Nanobody design against a bacterial nuclear transport factor 2 family protein

Target sequence: MQEDELLEHLRSLEMELHRFETRADPKRLAQLLPPDFVEFSRSGRRYSLCDVLAEFSAPGAVLERIHSERFELAEVGDGVALLTYLSAHEDAAGAHYRWSLRSSMWLKVGSGWQMRFHQGTPEDGGEIA

Starting nanobody, numbered sequentially along the chain: QVQLVESGGGLVQPGGSLRLSCAASGSAKYIDYMGWYRQAPGEQRESVASMSKDGGTNYADSVKGRFTISRDNAKNTVALQMNSLKPEDTAVYYCHAEFEGFIYNGFYWGQGTQVTVSS

Modelled complex:
């Protein structure tokens, strides 16, 4: 797969993980996230696959839309891709806040890909509380 | 799951003061931000004030200098001291708690408490 095609494919998978419908689907999450998945969140917390699967069972929570842009891909090994981008939350008025630098390590597993690691970092000069 | 309970709303004359309080209960271990939004009839809900668990604050321009947010992380409570109230501050005030989950932030909202500023 050419790098441009791989970039579009992994961007699509990344954006699928941003959707509420995907997060509410534990079978789809387990297809996209391996058992040893780790996230270091922008607020400095560590999340495992178990934490992700438990998240959507919290009734009453409301999720903001995720805006994402400026995706870049680097193949850093055979079947190992680093995807980087900017994200923000989007409120009902369309304003963007909580700007974050994002990185994801995607691994080729069989004919598909899984996100092995994700990290968010608050963007310098971005939103403060 | 998290539940937010507000108190302290009411009717007050212009120039008066009110103190809103909100307590979060349940599994509130990862609440990053607590704060207040308000909504007047026919308007969109707007941010009033928020405070991160590390003490960072943000205020809407319309309330700076008049409102003060405070937070007790041990009790998972947030309060809003509202001074020099104006008729345009009339709204339902909602307690708001933001937690960070997998990539997304999640939000919990209180039921709302009415604040009315009228002579």
């Amino acid at each position: 797969m050419q790098e441009d095609e791989l970039l579009e494919h992994l961007r699509s998978l990344e954006m699928e993980l941003h959707r509420f419908e995907t997060r509410a689907d534990p079978k789809r999450l387990a297809q996209l996230l391996p058992p040893d998945f780790v996230e270091f969140s922008r607020s400095g917390r560590r999340y495992s696959l178990c934490d992700v699967l438990a998240e959507f069972s919290a009734p009453g929570a409301v999720l903001e839309r995720i805006h994402s842009e400026r995706f870049e891909l680097a193949e850093v090994g055979d079947g190992v891709a680093l995807l980087t981008y900017l994200s923000a939350h989007e409120d009902a008025a369309g304003a963007h806040y909580r700007w974050s630098l994002r990185s994801s390590m995607w691994l080729k597993v069989g004919s598909g890909w899984q996100m092995r690691f994700h990290q968010g970092t608050p963007e310098d000069g971005g939103e403060i509380a | 799951q998290v539940q937010l309970v507000e108190s302290g709303g009411g009717l007050v004359q212009p120039g008066g003061s009110l103190r809103l309080s909100c307590a979060a209960s349940g599994s509130a271990k990862y609440i990053d931000y607590m704060g207040w939004y308000r909504q007047a009839p026919g308007e969109q809900r707007e941010s009033v004030a928020s405070m991160s668990k590390d003490g960072g604050t943000n205020y809407a321009d319309s309330v700076k200098g008049r409102f003060t947010i405070s937070r007790d992380n041990a009790k998972n409570t947030v309060a809003l001291q509202m001074n020099s109230l104006k008729p345009e501050d009339t709204a339902v005030y909602y307690c708001h708690a933001e937690f960070e989950g997998f990539i997304y932030n999640g939000f919990y909202w209180g039921q709302g408490t009415q604040v009315t500023v009228s002579s």

All structures and binding effects here are computed estimates that only experiments could confirm.

Round 1. What happens with S50G and S52A in the binder's CDR2 and N105P in its CDR3? Prediction: The variant is less likely to bind, by the model, and the starting design remains the parent sequence. The two serines make no steady target contact, and Asn105 only grazes target Leu63 and His89. The variant has no reliable modelled pose, so contacts cannot explain the result.

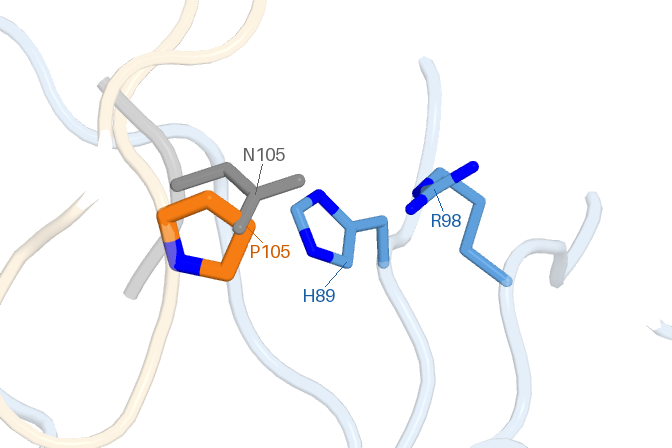
N105P near target His89 and Arg98, with the old side chain in gray, the new one in orange and target residues in blue. In every panel, a dashed line is a polar contact in that particular model; the text goes by what most predictions agree on, which may be fewer bonds.

Round 2. How do S52M in CDR2 and G106S in CDR3 fare? Prediction: The pair is computed to be unfavorable and is dropped. Binder Ser52 has no steady partner, and Gly106 just brushes target Val62 and Leu63. Again the variant cannot be placed with confidence, leaving the cause unclear.

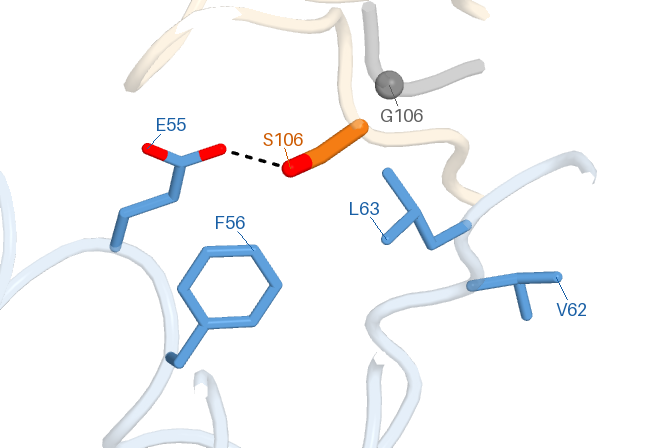
G106S with target Glu55, Phe56, Val62 and Leu63.

Round 3. What do Y104W and N105S do in CDR3? Prediction: They are predicted to be beneficial, and both enter the parent sequence. Tyr104 lies against target His18 and Ile66, whereas Trp104 meets Arg23, Leu29, Val52 and Phe56. The larger ring plausibly suits this mostly nonpolar patch. Ser105 adds a backbone hydrogen bond with target Glu64 and rests on His89, so either replacement could be responsible.

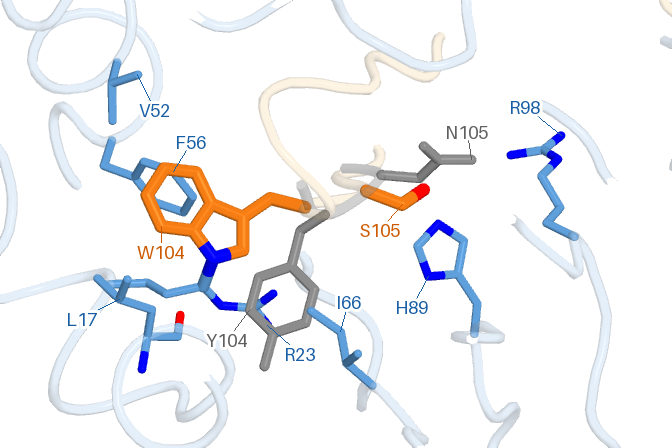
Y104W and N105S with target Leu17, Arg23, Val52, Phe56, Ile66, His89 and Arg98.

Round 4. What follows from Y30W and D32T in CDR1, with I103L in CDR3? Prediction: The model makes binding less likely, so none is kept. Leu103 gains contact with target Leu17, Met115 and His118. However, Trp30 gives up tyrosine's contacts with target Tyr47, Asp51 and Glu55, and neutral Thr32 loses the salt bridge to target Arg45 and the hydrogen bond to Ser43. The CDR1 losses may outweigh the gain.

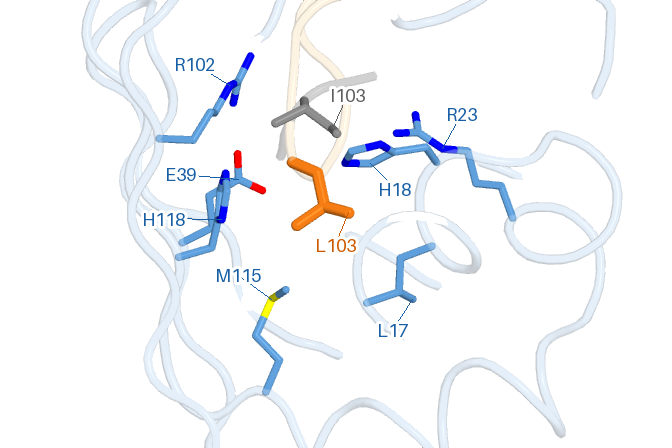
I103L with target Leu17, His18, Glu39, Arg102, Met115 and His118.

Round 5. What if two CDR3 glycines gain side chains, through G101V and G106L? Prediction: The change is predicted to be neutral, and the parent sequence stands. Neither glycine makes much contact, while Val101 reaches target Tyr47, Val52 and Glu55, and Leu106 also meets Glu55. Binder Ser105 loses its backbone bond to target Glu64, which may cancel the added packing.

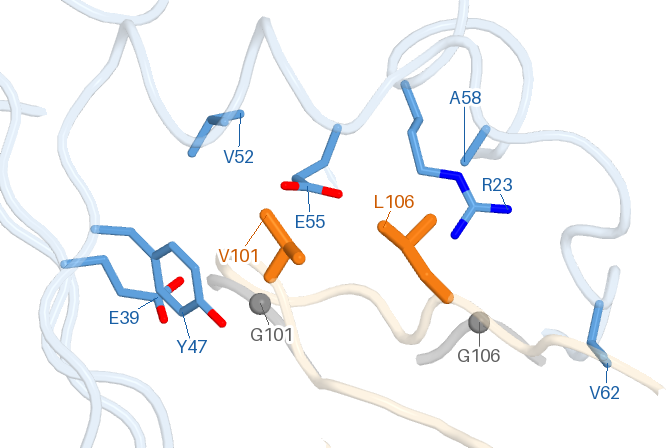
G101V and G106L with target Tyr47, Val52, Glu55, Ala58 and Val62.

Round 6. How does G101V perform alongside F102L and S105R, all in CDR3? Prediction: This combination is computed to be favorable and becomes the parent sequence. Val101 again covers target Tyr47, Val52 and Glu55. Leu102 keeps the backbone bond to target Glu39 while trading Leu17 and Met115 for the hydrophobic Leu33, Phe37, Val52 and Phe56. Arg105 adds a salt bridge to target Glu64 and a hydrogen bond to Tyr97, despite lying near the positive Arg98. Nonpolar packing and charge pairing may both contribute.

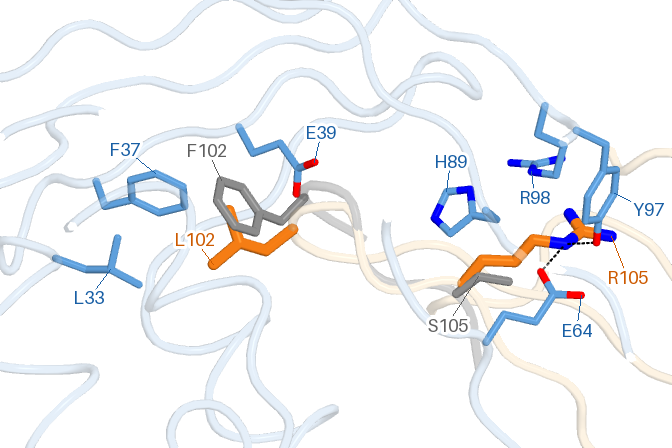
F102L and S105R with target Leu33, Phe37, Glu39, Glu64, His89, Tyr97 and Arg98.

Round 7. What is the effect of D32N in CDR1 with I103G and G106L in CDR3? Prediction: The set is predicted to be strongly deleterious and is discarded. Uncharged Asn32 loses the salt bridge to target Arg45 and the hydrogen bond to Ser43. Gly103 keeps a backbone bond to target His89 but lacks isoleucine's packing against His18, Ile66, Tyr85 and Arg102. Leu106 reaches target Glu55 and Phe56, apparently too little to compensate.

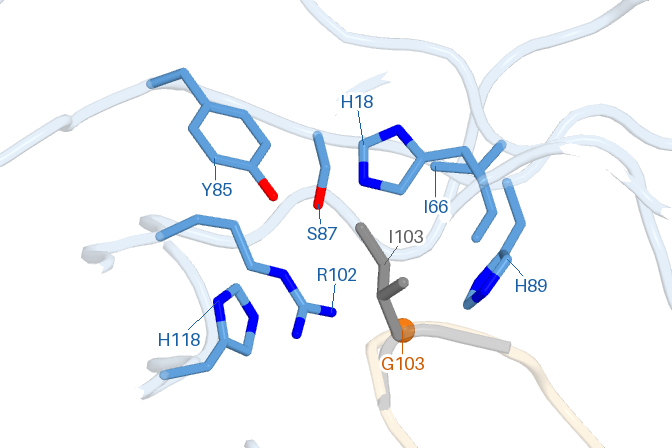
I103G with target His18, Ile66, Tyr85, His89 and Arg102.

Round 8. What comes of K29R in CDR1 with E100D and F107N in CDR3? Prediction: Binding is far less likely, by the model, and the parent sequence is unchanged. Arg29 lacks lysine's salt bridge to target Asp51 here. The shorter Asp100 still pairs with target Arg98 but no longer with Arg102. Asn107 holds the backbone bond to target Val62 but loses the ring's contact with Glu64. These losses may add up.

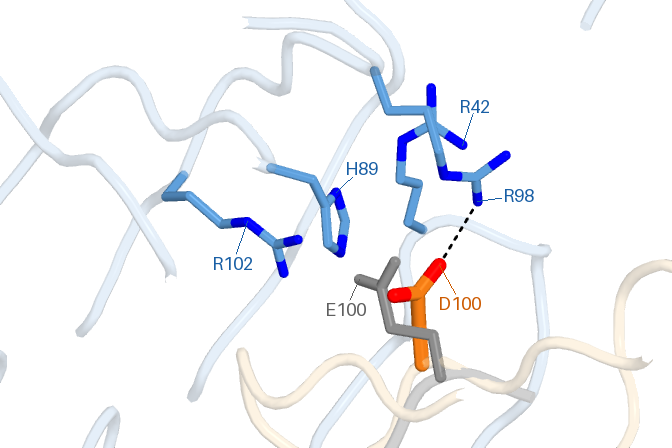
E100D with target Arg42, His89, Arg98 and Arg102.

Round 9. How does CDR3 respond to V101A, L102Q and I103A? Prediction: The three are computed to be highly unfavorable and are set aside. The original side chains cover a broad target surface that includes Tyr47, Val52, Leu33, Phe37, Phe56 and Ile66. The variant has no dependable pose, but shrinking two hydrophobic residues and making the third polar probably removes much of the loop's grip.

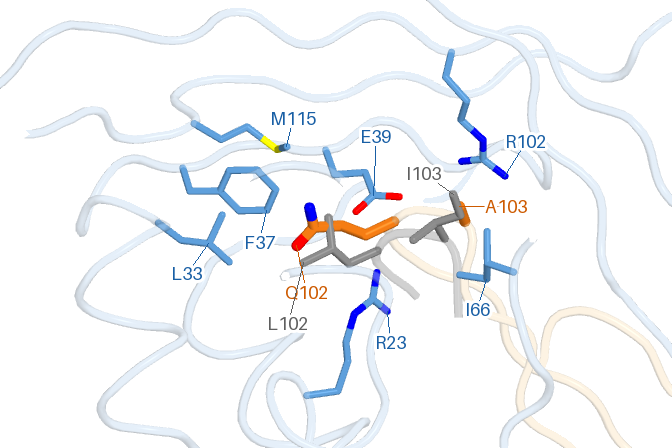
L102Q and I103A with target Leu33, Phe37, Glu39, Ile66, Arg102 and Met115.

Round 10. What about Y30F in CDR1 paired with F107N in CDR3? Prediction: The pair is predicted to be deleterious and is not retained. Phe30 preserves the packing against target Tyr47, Asp51 and Glu55, exchanging a hydrogen bond to the Asp51 backbone for one to Tyr47. Asn107 again loses contact with target Glu64. With the ring at 30 preserved, position 107 is the likelier cause, though it is not tested alone.

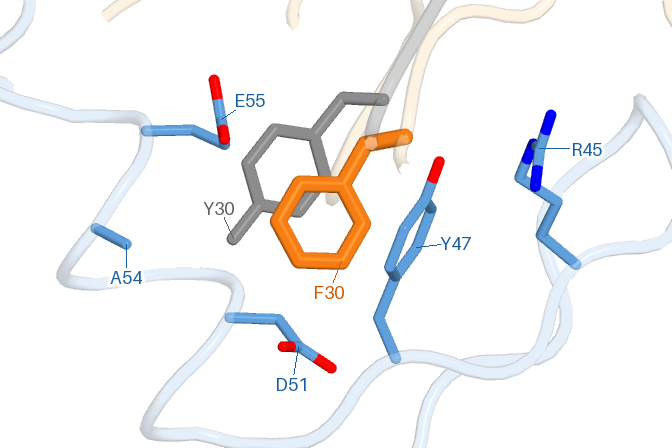
Y30F with target Arg45, Tyr47, Asp51, Ala54 and Glu55.

Round 11. Where do R105E, G106F and F107Y in CDR3 lead? Prediction: They are computed to be unfavorable, so the parent sequence stays. Glu105 pairs with target Arg98 but gives up arginine's bonds to Glu64 and Tyr97. Phe106 gains packing against target Glu55, Phe56 and Ala61, while Tyr107 touches Val62 without the former backbone bond. The charge reversal may cost more than it returns.

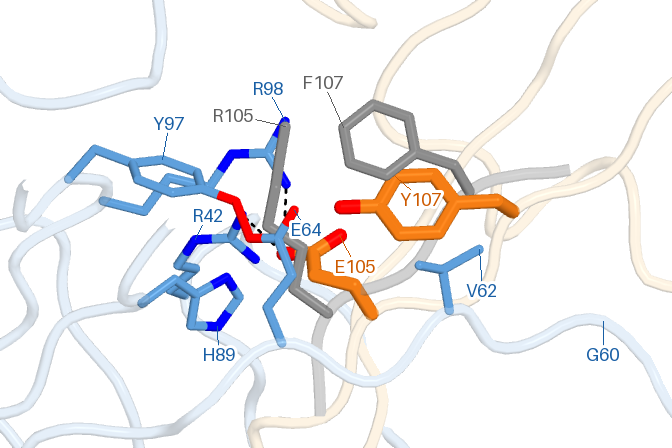
R105E and F107Y with target Val62, Glu64, His89, Tyr97 and Arg98.

Round 12. What do W104L, F107R and Y108W bring to CDR3? Prediction: By the model, this variant is less likely to bind, and it is dropped. Leu104 retains target Phe20, Arg23 and Leu63 but loses His18, Arg19, Phe56, Ile66 and tryptophan's hydrogen bond to the Leu17 backbone. Arg107 gains a salt bridge to target Glu64, while Trp108 loses tyrosine's hydrogen bond to Glu55. Leucine may be too small for the site at 104.

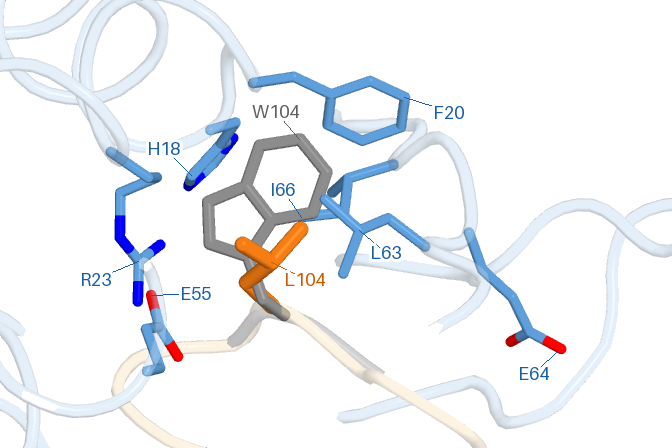
W104L with target His18, Phe20, Arg23, Leu63 and Ile66.

Round 13. How do Y30R and D32S in CDR1 combine with R105K in CDR3? Prediction: The result is predicted to be strongly deleterious, and none carries forward. Lys105 reproduces arginine's bonds to target Glu64 and Tyr97, which points toward CDR1 as the cause. There, Arg30 loses the ring's packing against target Tyr47, Asp51 and Glu55, and Ser32 forms neither the Arg45 salt bridge nor the Ser43 hydrogen bond.

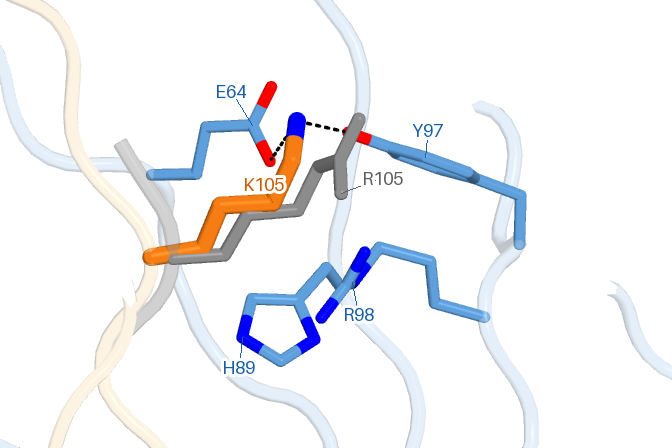
R105K with target Glu64, His89, Tyr97 and Arg98.

Round 14. What happens when K29R and Y30F in CDR1 join G106L in CDR3? Prediction: Together they are predicted to be beneficial, and all three enter the parent sequence. Arg29 keeps the salt bridge to target Asp51 this time. Phe30 stays against target Tyr47 and Asp51 and adds a backbone bond to Arg45. Leu106 contacts the target helix at Glu55 and Phe56, and binder Gln1 and Ser27 gain hydrogen bonds to that glutamate. Each replacement has appeared in a poorer variant, so its value seems to depend on the accompanying changes.

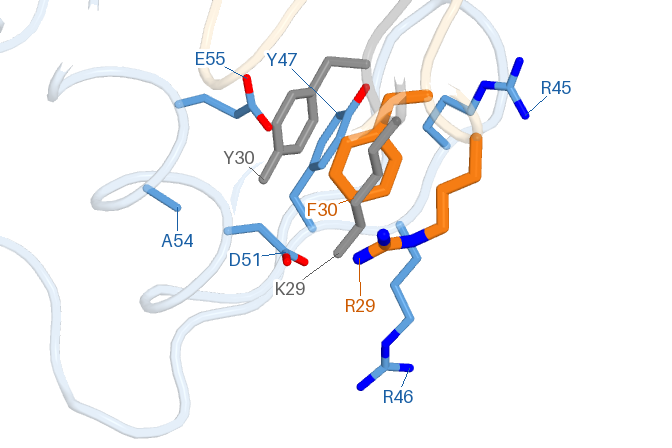
Y30F and K29R with target Arg45, Tyr47, Asp51 and Glu55.

Round 15. What results from S52D in CDR2 and E100D in CDR3? Prediction: The pair is computed to be unfavorable and is left out. Binder position 52 has no steady contact before or after. Asp100 escapes the like charge of target Glu39 but loses the salt bridge to Arg102. Shorter reach may matter, although an indirect effect of Asp52 cannot be excluded.

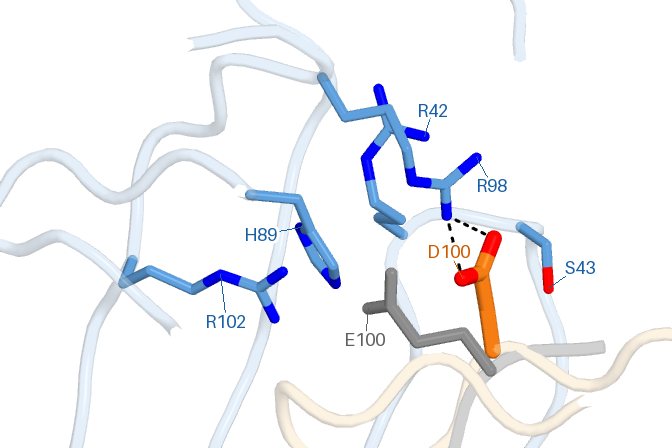
E100D with target Arg42, Ser43, His89, Arg98 and Arg102.

Round 16. How does E100D fare with I103G and F107N, also in CDR3? Prediction: The model makes binding less likely, and the parent sequence holds. Here Asp100 pairs with both target Arg98 and Arg102, so aspartate does not always fall short. Asn107 shifts its backbone bond from target Ala61 to Val62. Gly103 loses the packing against target His18, Ile66 and Arg102, the most plausible cost.

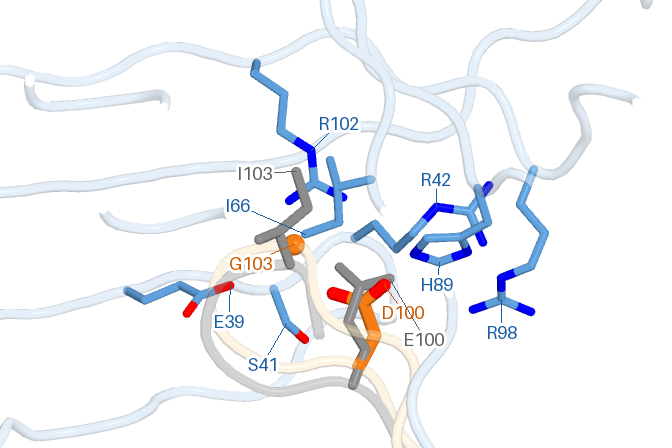
E100D and I103G with target Glu39, Arg42, Ile66, His89, Arg98 and Arg102.

Round 17. What do F30K and I31E in CDR1 do alongside W104F in CDR3? Prediction: They are computed to be highly unfavorable and are discarded. Neither Lys30 nor Glu31 holds a steady contact, and binder positions 29 to 31 all lose their backbone bonds to target Arg45. Phe104 keeps most of tryptophan's packing but loses target Ile66 and the hydrogen bond to Leu17. The loosening of CDR1 probably accounts for much of the decline.

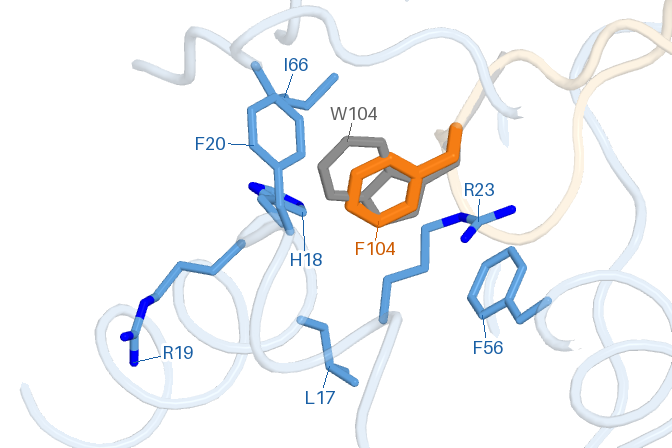
W104F with target Leu17, His18, Arg19, Phe20, Arg23, Phe56 and Ile66.

Round 18. What is the outcome of F30D in CDR1, S52K in CDR2 and Y108W in CDR3? Prediction: The variant is far less likely to bind, by the model, and is not kept. Asp30 touches target Arg45 but leaves Tyr47 and Asp51, whose negative charge may repel it. Lys52 finds no steady partner. Trp108 exchanges the hydrogen bond to target Glu55 for contact with Pro59, and binder Gln1 and Ser27 also lose their bonds to that glutamate.

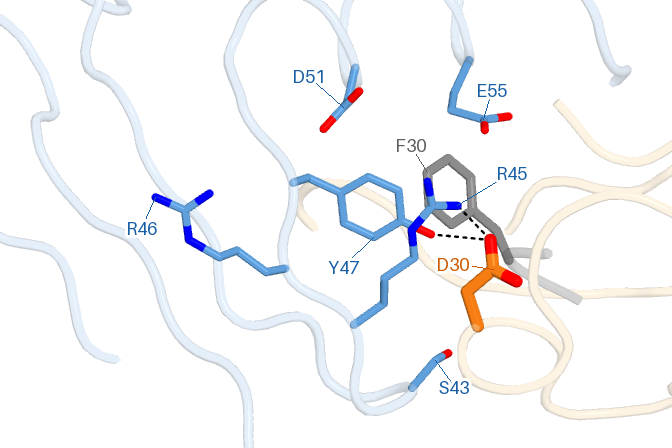
F30D with target Ser43, Arg45, Tyr47, Asp51 and Glu55.

The best design comes from round 14 and carries K29R, Y30F, G101V, F102L, Y104W, S105R (Asn105 at the start) and G106L. Its predicted binding is far better than the starting design's, with moderate confidence in the modelled interface.

Final sequence: QVQLVESGGGLVQPGGSLRLSCAASGSARFIDYMGWYRQAPGEQRESVASMSKDGGTNYADSVKGRFTISRDNAKNTVALQMNSLKPEDTAVYYCHAEFEVLIWRLFYWGQGTQVTVSS

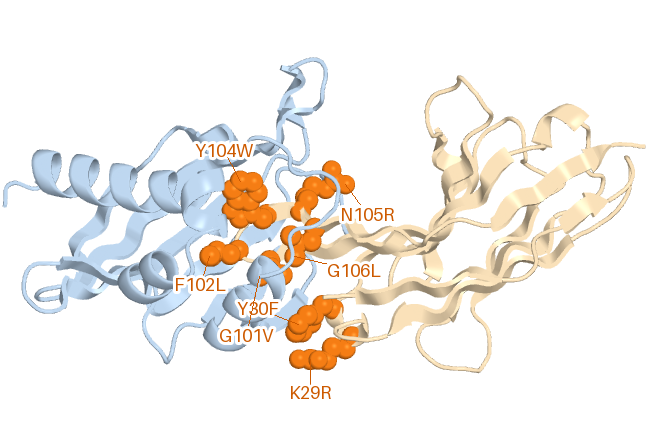
The final complex, with the target in pale blue, the binder in pale orange and side chains that differ from the start as orange spheres.

Because the replacements come in groups, what this target wants is an inference. The predictions favor a hydrophobic CDR3 core of Val101, Leu102, Ile103 and Trp104, covering target His18, Phe20, Phe37, Tyr47, Val52, Phe56 and Ile66, with Leu106 tolerated alongside. Around it they favor Glu100 facing target Arg98 and Arg102, a positive residue at 105 facing Glu64, and Tyr108 bonding to Glu55, with Phe107 retained.

In CDR1, the predictions favor a positive residue at 29 for target Asp51, phenylalanine or tyrosine at 30 against Tyr47, and Asp32 for Arg45 and Ser43, along with backbone bonds to Arg45. They argue against a charge at 30, a neutral residue at 32, stripping hydrophobic bulk from 101 to 104, or shrinking Trp104. Every variant that replaces binder Ser52 is also predicted to be worse, although contacts do not reveal why.